Tuning a nanobody against a bacterial cold shock protein

The target was a CspA family cold shock protein from Sphingomonadaceae, possibly a single domain of it. Proteins of this family typically bind single-stranded nucleic acids.

Target sequence: MSLSNPFRKRPSTALVTQDLVCRSSELSGTVCFFNGAAGFGLITPDRGGGDAFVHVSAINASGLTRLSRNERVRYVLRTDSRGQTCAHDLVLLDG

The starting binder was a nanobody of 118 residues: EVQLQESGGGLVQAGGSLRLSCAASGSFSDIKFMGWYRQAPGKQREVVAVILSSGITFYVDSVKGRFTISRDNAKNTVYLQMNSLKPEDTAVYYCNVLSKKSGDEEEWGKGTLVTVSS

Backbone model:
């Protein structure tokens, strides 16, 4: 009864903490480009609009080493003082 | 499918300016982005600036406010205006393009050397 099985399908339950932190700004989309040598990726947002830019530093800060085309991700957008907006805090989704 | 020809590199004093150009030939209707990258001696290649087909631009922090990427759609040419150059900007600068037809494969230019003397 108390068995935790690591082979069960990925939990569909997002942690409540993750919802609290990013719910109002949380976005989801599909990776349409990544090249480690190029140093960035592009995410096509589910809600439409233009692709979101993600720098490799934000990918690494999310605990990832790379992205693959067609991967599903959750992310937030952050805009710097010069008005440049990039994706951050990426989480891979089961697809 | 797309061929790139870069120009505008050279030697310049710190504080000076250069304008790089990269003319693209071949299929132009489906370009996803064009960009400029650089590789300094002993360093990894890094993205400098990217312009998406939407017109949205991205700059690495070290060049914000000094460099401007732009595109002339009539000439299929991307430019990098580099102002207030510093010795740390010394690198080989590469143009690249991703078209939607090429999928995940970028096309790269041969590179043009920019040397900024102190």

The site lay across the target's strands, where F33, F40, L42 and F53 formed a hydrophobic face, bordered by N35, H55, Q84 and loop residues such as A38 and D51. Numbering runs sequentially along each chain, rather than by an antibody scheme. All structures and binding changes here came from computer prediction, not from lab measurement.

Trial 1 changed the binder's F to Q at position 58 and G to P at position 103, and was predicted to bind worse. In CDR2, F58 had rested against the target's F53, Q84 and C86. Glutamine kept the first two and hydrogen-bonded to the backbone of T85, but lost C86. In CDR3, proline only grazed the target's R69, as glycine had. The new hydrogen bond may have been poor payment for an aromatic ring, though proline could also have strained its loop. The starting design remained the current lead.

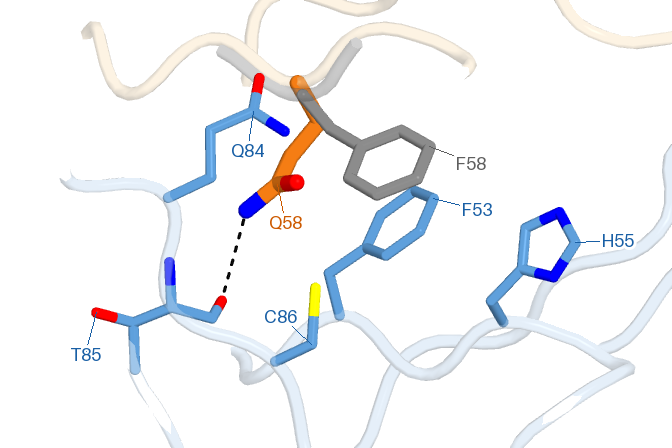
F to Q at position 58 near the target's F53, Q84, T85 and C86, with the old side chain gray, the new one orange and target residues blue. The close-ups each come from a single predicted structure, whose polar contacts are dashed; the discussion ignores those that don't recur across predictions.

Trial 2 paired K to R at position 32 with D to Y at position 104, and predicted binding was about the same. In CDR1, arginine preserved the lysine's salt bridge to the target's D51, exchanged contact with L42 for C32, and hydrogen-bonded to T44. In CDR3, tyrosine gave up the aspartate's salt bridge to the target's R69. Gains and losses may have cancelled, or these contacts may have mattered little. Neither mutation was kept.

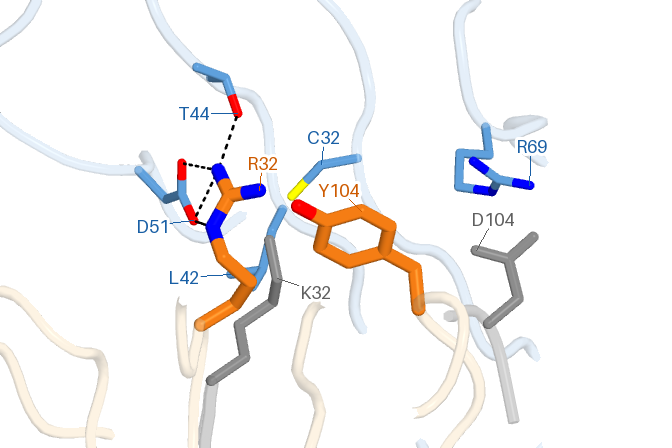
K to R at position 32 and D to Y at position 104, with the target's C32, L42, T44, D51 and R69.

Trial 3, with F to I at position 33 and T to R at position 57, was predicted to bind worse and was dropped. The binder's F33, in CDR1, had nestled among the target's F33, F40 and L42, while T57 in CDR2 only brushed Q84. The model could not place the mutant reliably, so there were no new contacts to interpret. Losing a flat ring from an aromatic cluster was a plausible but unproven cause.

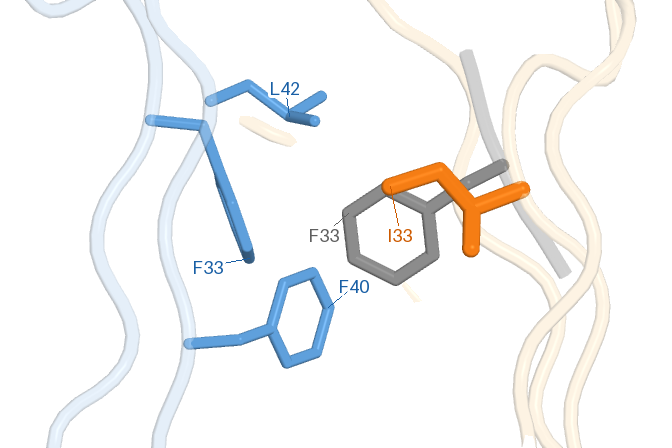
F to I at position 33, with the target's F33, F40 and L42.

Trial 4 combined F to N at position 33 with F to Y at position 58. Predicted binding fell, and the current lead stood. Tyrosine retained the contacts with the target's F53, Q84 and C86, whereas the small, polar asparagine left the target's F33 and F40 and scarcely reached L42. That made position 33 the likelier culprit, although the binder's D104 also traded its salt bridge to R69 for a backbone hydrogen bond.

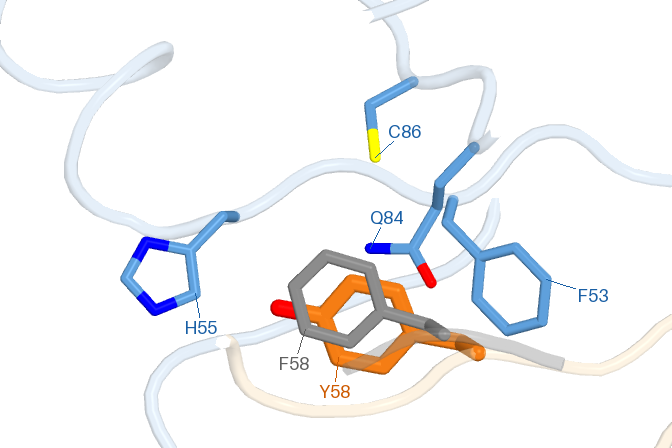
F to Y at position 58, with the target's F53, H55, Q84 and C86.

Trial 5 changed F to W at position 58 and E to L at position 106, and was predicted to bind better. Tryptophan kept the target's F53 and Q84 and reached H55 in place of C86. In CDR3, E106 had touched the target's F33 and hydrogen-bonded to N35; leucine lay against both, and against A38. Backbone hydrogen bonds also appeared, from the binder's Y37 to A38 and from its D104 to N35. A broader ring and an uncharged side chain probably suited this hydrophobic face, though their shares could not be separated. Both entered the current lead.

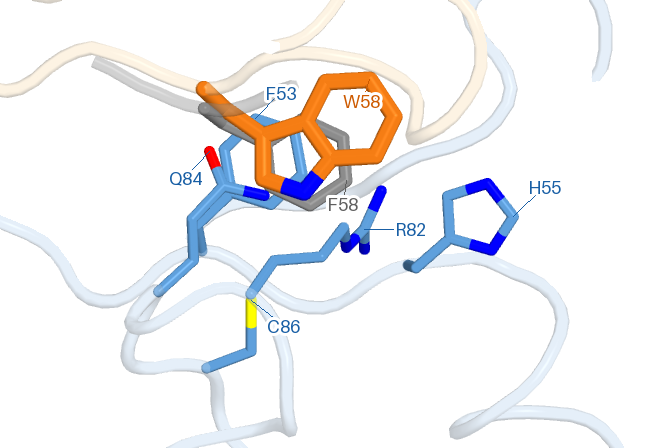
F to W at position 58, with the target's F53, H55, R82, Q84 and C86.

In trial 6, F to Y at position 33 and G to W at position 103 gave a design predicted to bind worse. Tyrosine met the target's F33 and F40 just as phenylalanine had, and tryptophan added contact with C32 and R69. The contacts did not explain the decline. A partly buried hydroxyl or the loss of glycine's flexibility might have been responsible, and both mutations were discarded.

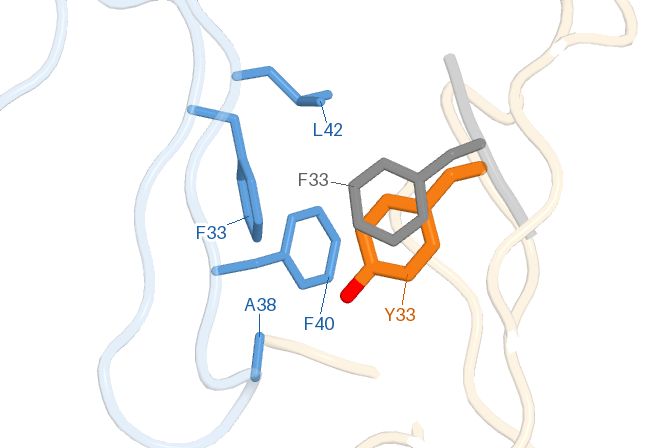
F to Y at position 33, with the target's F33, A38, F40 and L42.

Trial 7 changed K to N at position 32 and W to M at position 58. It was predicted to bind worse than the current lead and was set aside. Position 32 was only loosely engaged, before and after. Methionine kept the target's F53 and found F40, but let go of H55 and Q84. A slender, flexible chain probably could not cover the surface that tryptophan's rings had spanned.

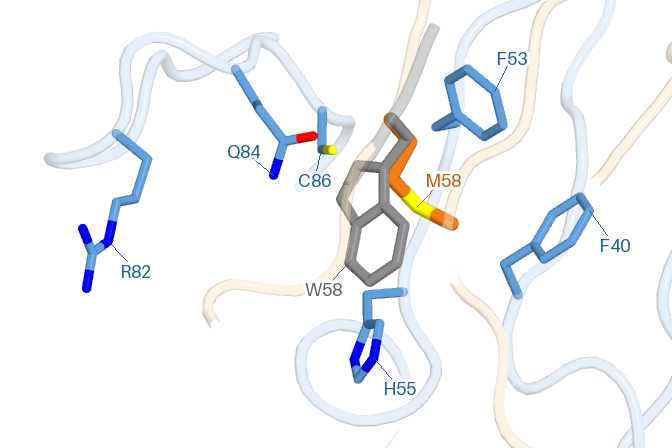
W to M at position 58, with the target's F40, F53, H55, R82, Q84 and C86.

Trial 8 made two mutations, M to A at position 34 and D to A at position 104, and predicted binding improved. Position 34, in CDR1, had no lasting contact with the target in either form. A104 kept the aspartate's backbone hydrogen bond to the target's N35 and also settled against the target's F33. The framework residues Y37 and V47 gained contact with F40, while Y37's hydrogen bond and L106's contact with A38 disappeared. Shedding a charge beside an aromatic ring may have helped, but an indirect effect from position 34 was also possible. This became the current lead.

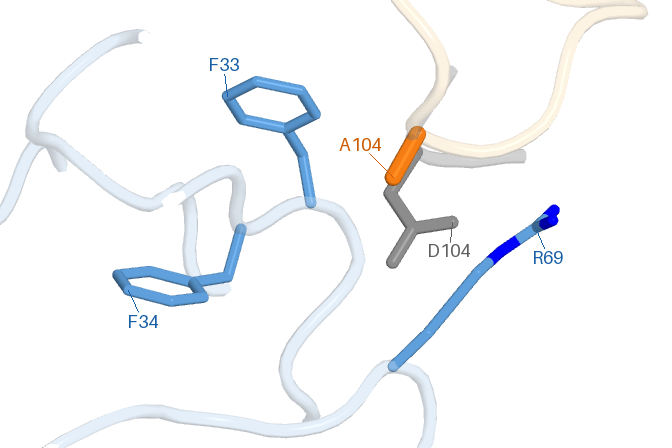
D to A at position 104, with the target's F33, F34 and R69.

Trial 9 changed V to I at position 50 and L to E at position 52, both in CDR2, and was predicted to bind far worse. Isoleucine touched the target's F40 and F53, as valine had. L52 had leaned on the target's L42 and D51, and glutamate lost that packing while bringing a negative charge close to D51. Repulsion was the likeliest explanation, and the binder's A104 also came away from the target. The pair was rejected.

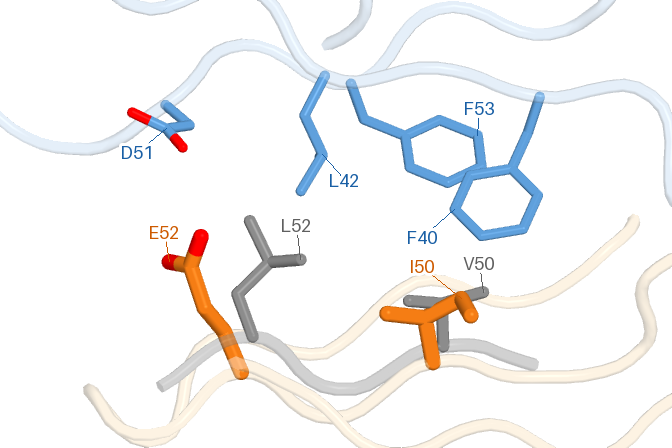
V to I at position 50 and L to E at position 52, with the target's F40, L42, D51 and F53.

Trial 10 took A to G at position 104 and L to N at position 106. Predicted binding dropped sharply, leaving the current lead in place. Alanine had touched the target's F33 and N35, and leucine N35, but neither replacement held any contact. The binder's framework W108 lost A37 and A38 as well. With less nonpolar surface and a floppier backbone, this stretch of CDR3 seemed to peel away.

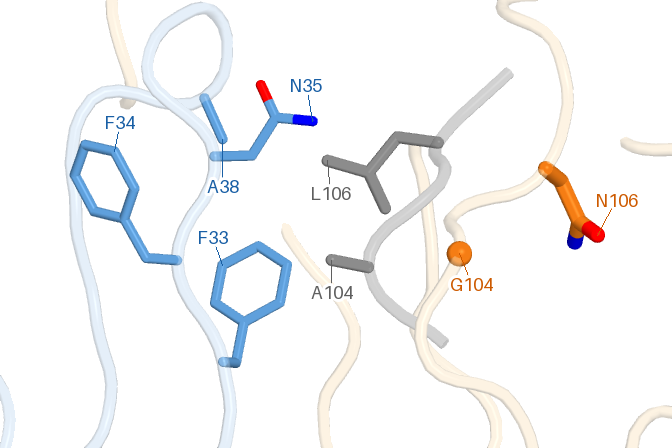
A to G at position 104 and L to N at position 106, with the target's F33, F34, N35 and A38.

Trial 11, with I to N at position 56 and W to F at position 58, was predicted to bind worse and went no further. Position 56, in CDR2, stayed clear of the target either way. Phenylalanine kept the target's F53, Q84 and C86, all of which tryptophan touched in the current lead, but fell short of H55. This supported the value of the larger ring, although a polar residue at 56 might have unsettled the loop.

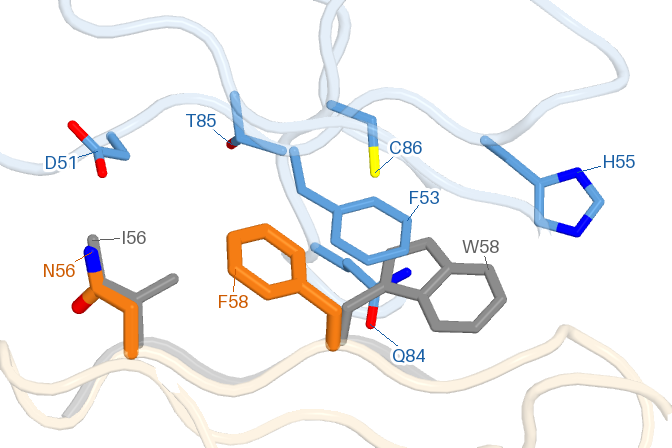
I to N at position 56 and W to F at position 58, with the target's D51, F53, H55, Q84, T85 and C86.

Trial 12 changed Y to R at position 59 and L to F at position 106, and the prediction was for worse binding. In CDR2, arginine preserved tyrosine's hydrogen bond to the target's Q84, which ran through the backbone. Phenylalanine left the target's N35 for its F33 and A38, while the binder's K32, L52 and W108 lost contacts. The rigid ring may have fitted less well than leucine. Neither mutation was carried forward.

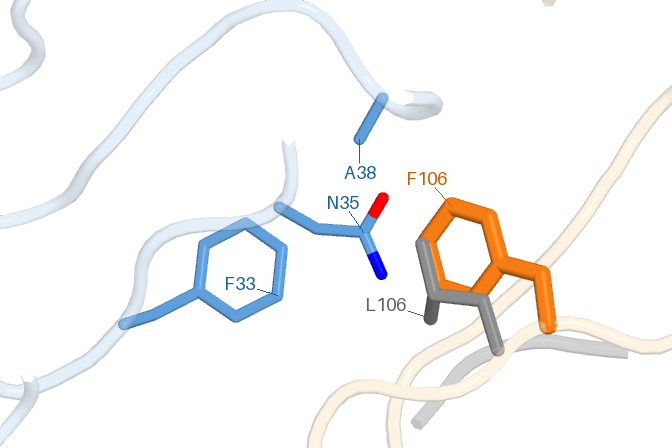
L to F at position 106, with the target's F33, N35 and A38.

Trial 13 joined G to W at position 103 with L to A at position 106. The result was predicted to bind far worse and was discarded. Tryptophan again lay against the target's C32 and R69, but alanine lost leucine's contact with N35, and the binder's A104 let go of the target's F33 and N35. Alanine was probably too short, though bulk at 103, also present in trial 6, could have distorted the loop.

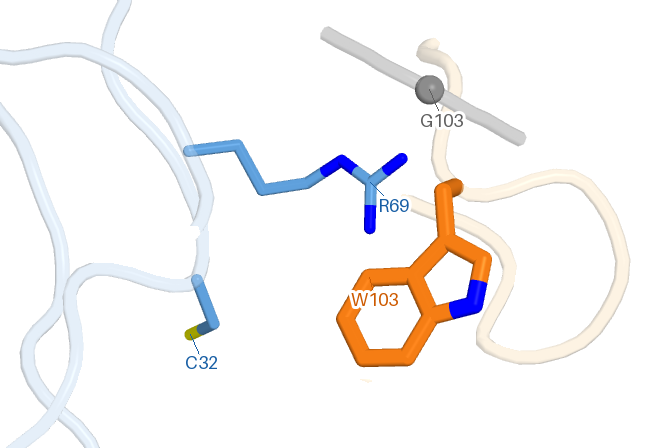
G to W at position 103, with the target's C32 and R69.

Trial 14 changed S to G at position 53 and I to V at position 56, and was predicted to bind better. Neither CDR2 position engaged the target consistently, before or after. The binder's F33 even lost the target's L42, and W108 lost A38, so the contacts did not account for the gain. Smaller residues may have let the loop adopt a more comfortable shape. Both were kept in the current lead.

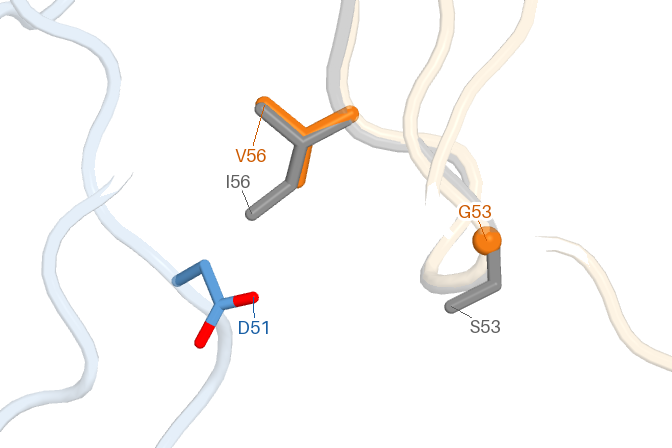
S to G at position 53 and I to V at position 56, with the target's D51.

Trial 15 paired F to P at position 33 with L to F at position 106, and predicted binding was far worse. Proline still touched the target's F33 and F40, but phenylalanine at 106 found no stable partner where leucine had met N35. The binder's Y37 and V47 lost F40 while its L98 gained it, suggesting a shifted interface. Proline's constrained backbone and the bulkier residue at 106 could both have contributed. The current lead was unchanged.

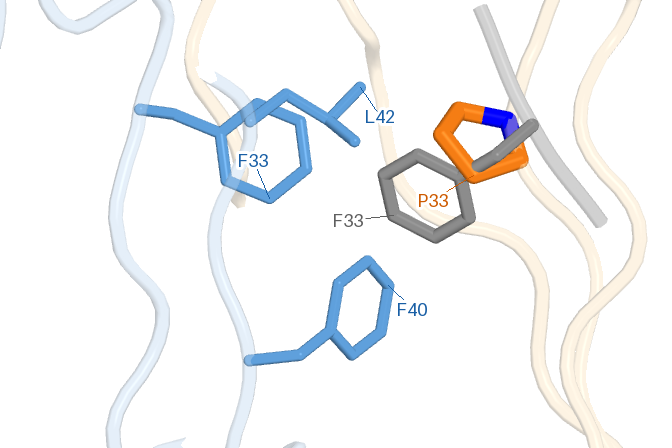
F to P at position 33, with the target's F33, F40 and L42.

Trial 16 changed V to T at position 50 and L to E at position 106. It was predicted to bind far worse and was not adopted. Threonine kept valine's contacts with the target's F40 and F53, but brought a hydroxyl to those rings. Glutamate restored its original contact with the target's F33 and hydrogen bond to N35, while the binder's A104 and W108 lost packing. Both mutations put polar groups on a hydrophobic face, where shedding water probably cost more than the hydrogen bond repaid.

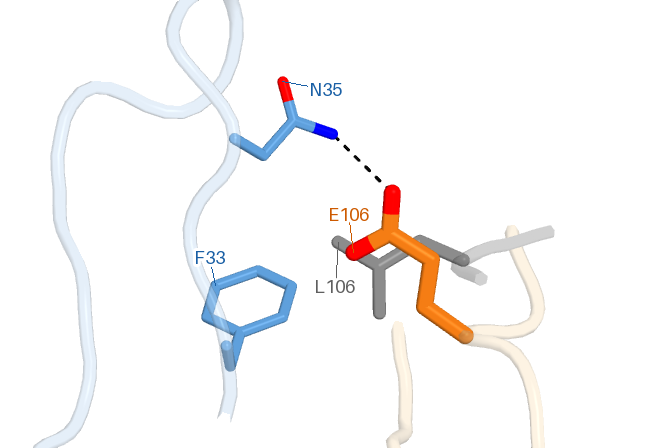
L to E at position 106, with the target's F33 and N35 and the old binder laid onto the new pose.

The best design overall came from trial 14. It carried M to A at position 34, S to G at 53, I to V at 56, F to W at 58, D to A at 104 and E to L at 106. It was predicted to bind far better than the start, with a confidently modelled interface.

Final sequence: EVQLQESGGGLVQAGGSLRLSCAASGSFSDIKFAGWYRQAPGKQREVVAVILGSGVTWYVDSVKGRFTISRDNAKNTVYLQMNSLKPEDTAVYYCNVLSKKSGAELEWGKGTLVTVSS

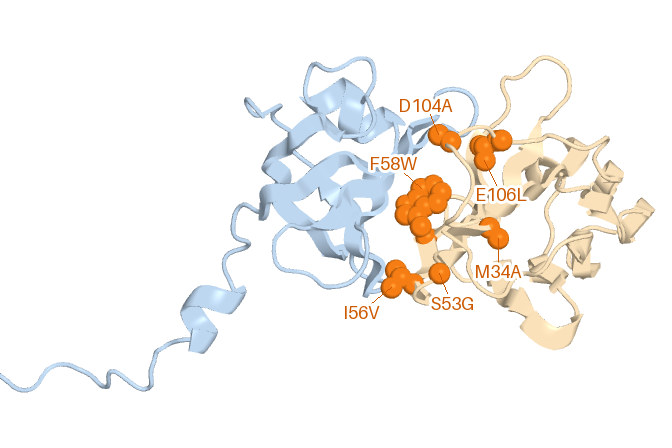
The whole final complex, with the target pale blue, the binder pale orange and side chains that differ from the start as orange spheres.

Mutations always came in pairs, so the preferences at single positions are inferences. The predictions favored a binder that covered the target's aromatic face with well-fitted nonpolar side chains. That meant phenylalanine at 33 against the target's F33 and F40, valine at 50 over F40 and F53, leucine at 52 beside L42 and D51, and tryptophan at 58 spanning F53, H55, Q84 and C86. In CDR3, they favored a small alanine at 104 against the target's F33 and a medium-sized leucine at 106 against N35. The binder's Y37, V47, L98 and W108 completed the packing, with Y59's backbone hydrogen bond to Q84 and K64's salt bridge to D80 at the rim.

The predictions argued against a negative charge at 52 near the target's D51, polar groups at 50, bulk at 103, and replacing F33, W58 or L106 in the binder with any of the alternatives tried. Extra contacts alone were no guarantee: the favored design matched each side chain's size and polarity to its patch of the target.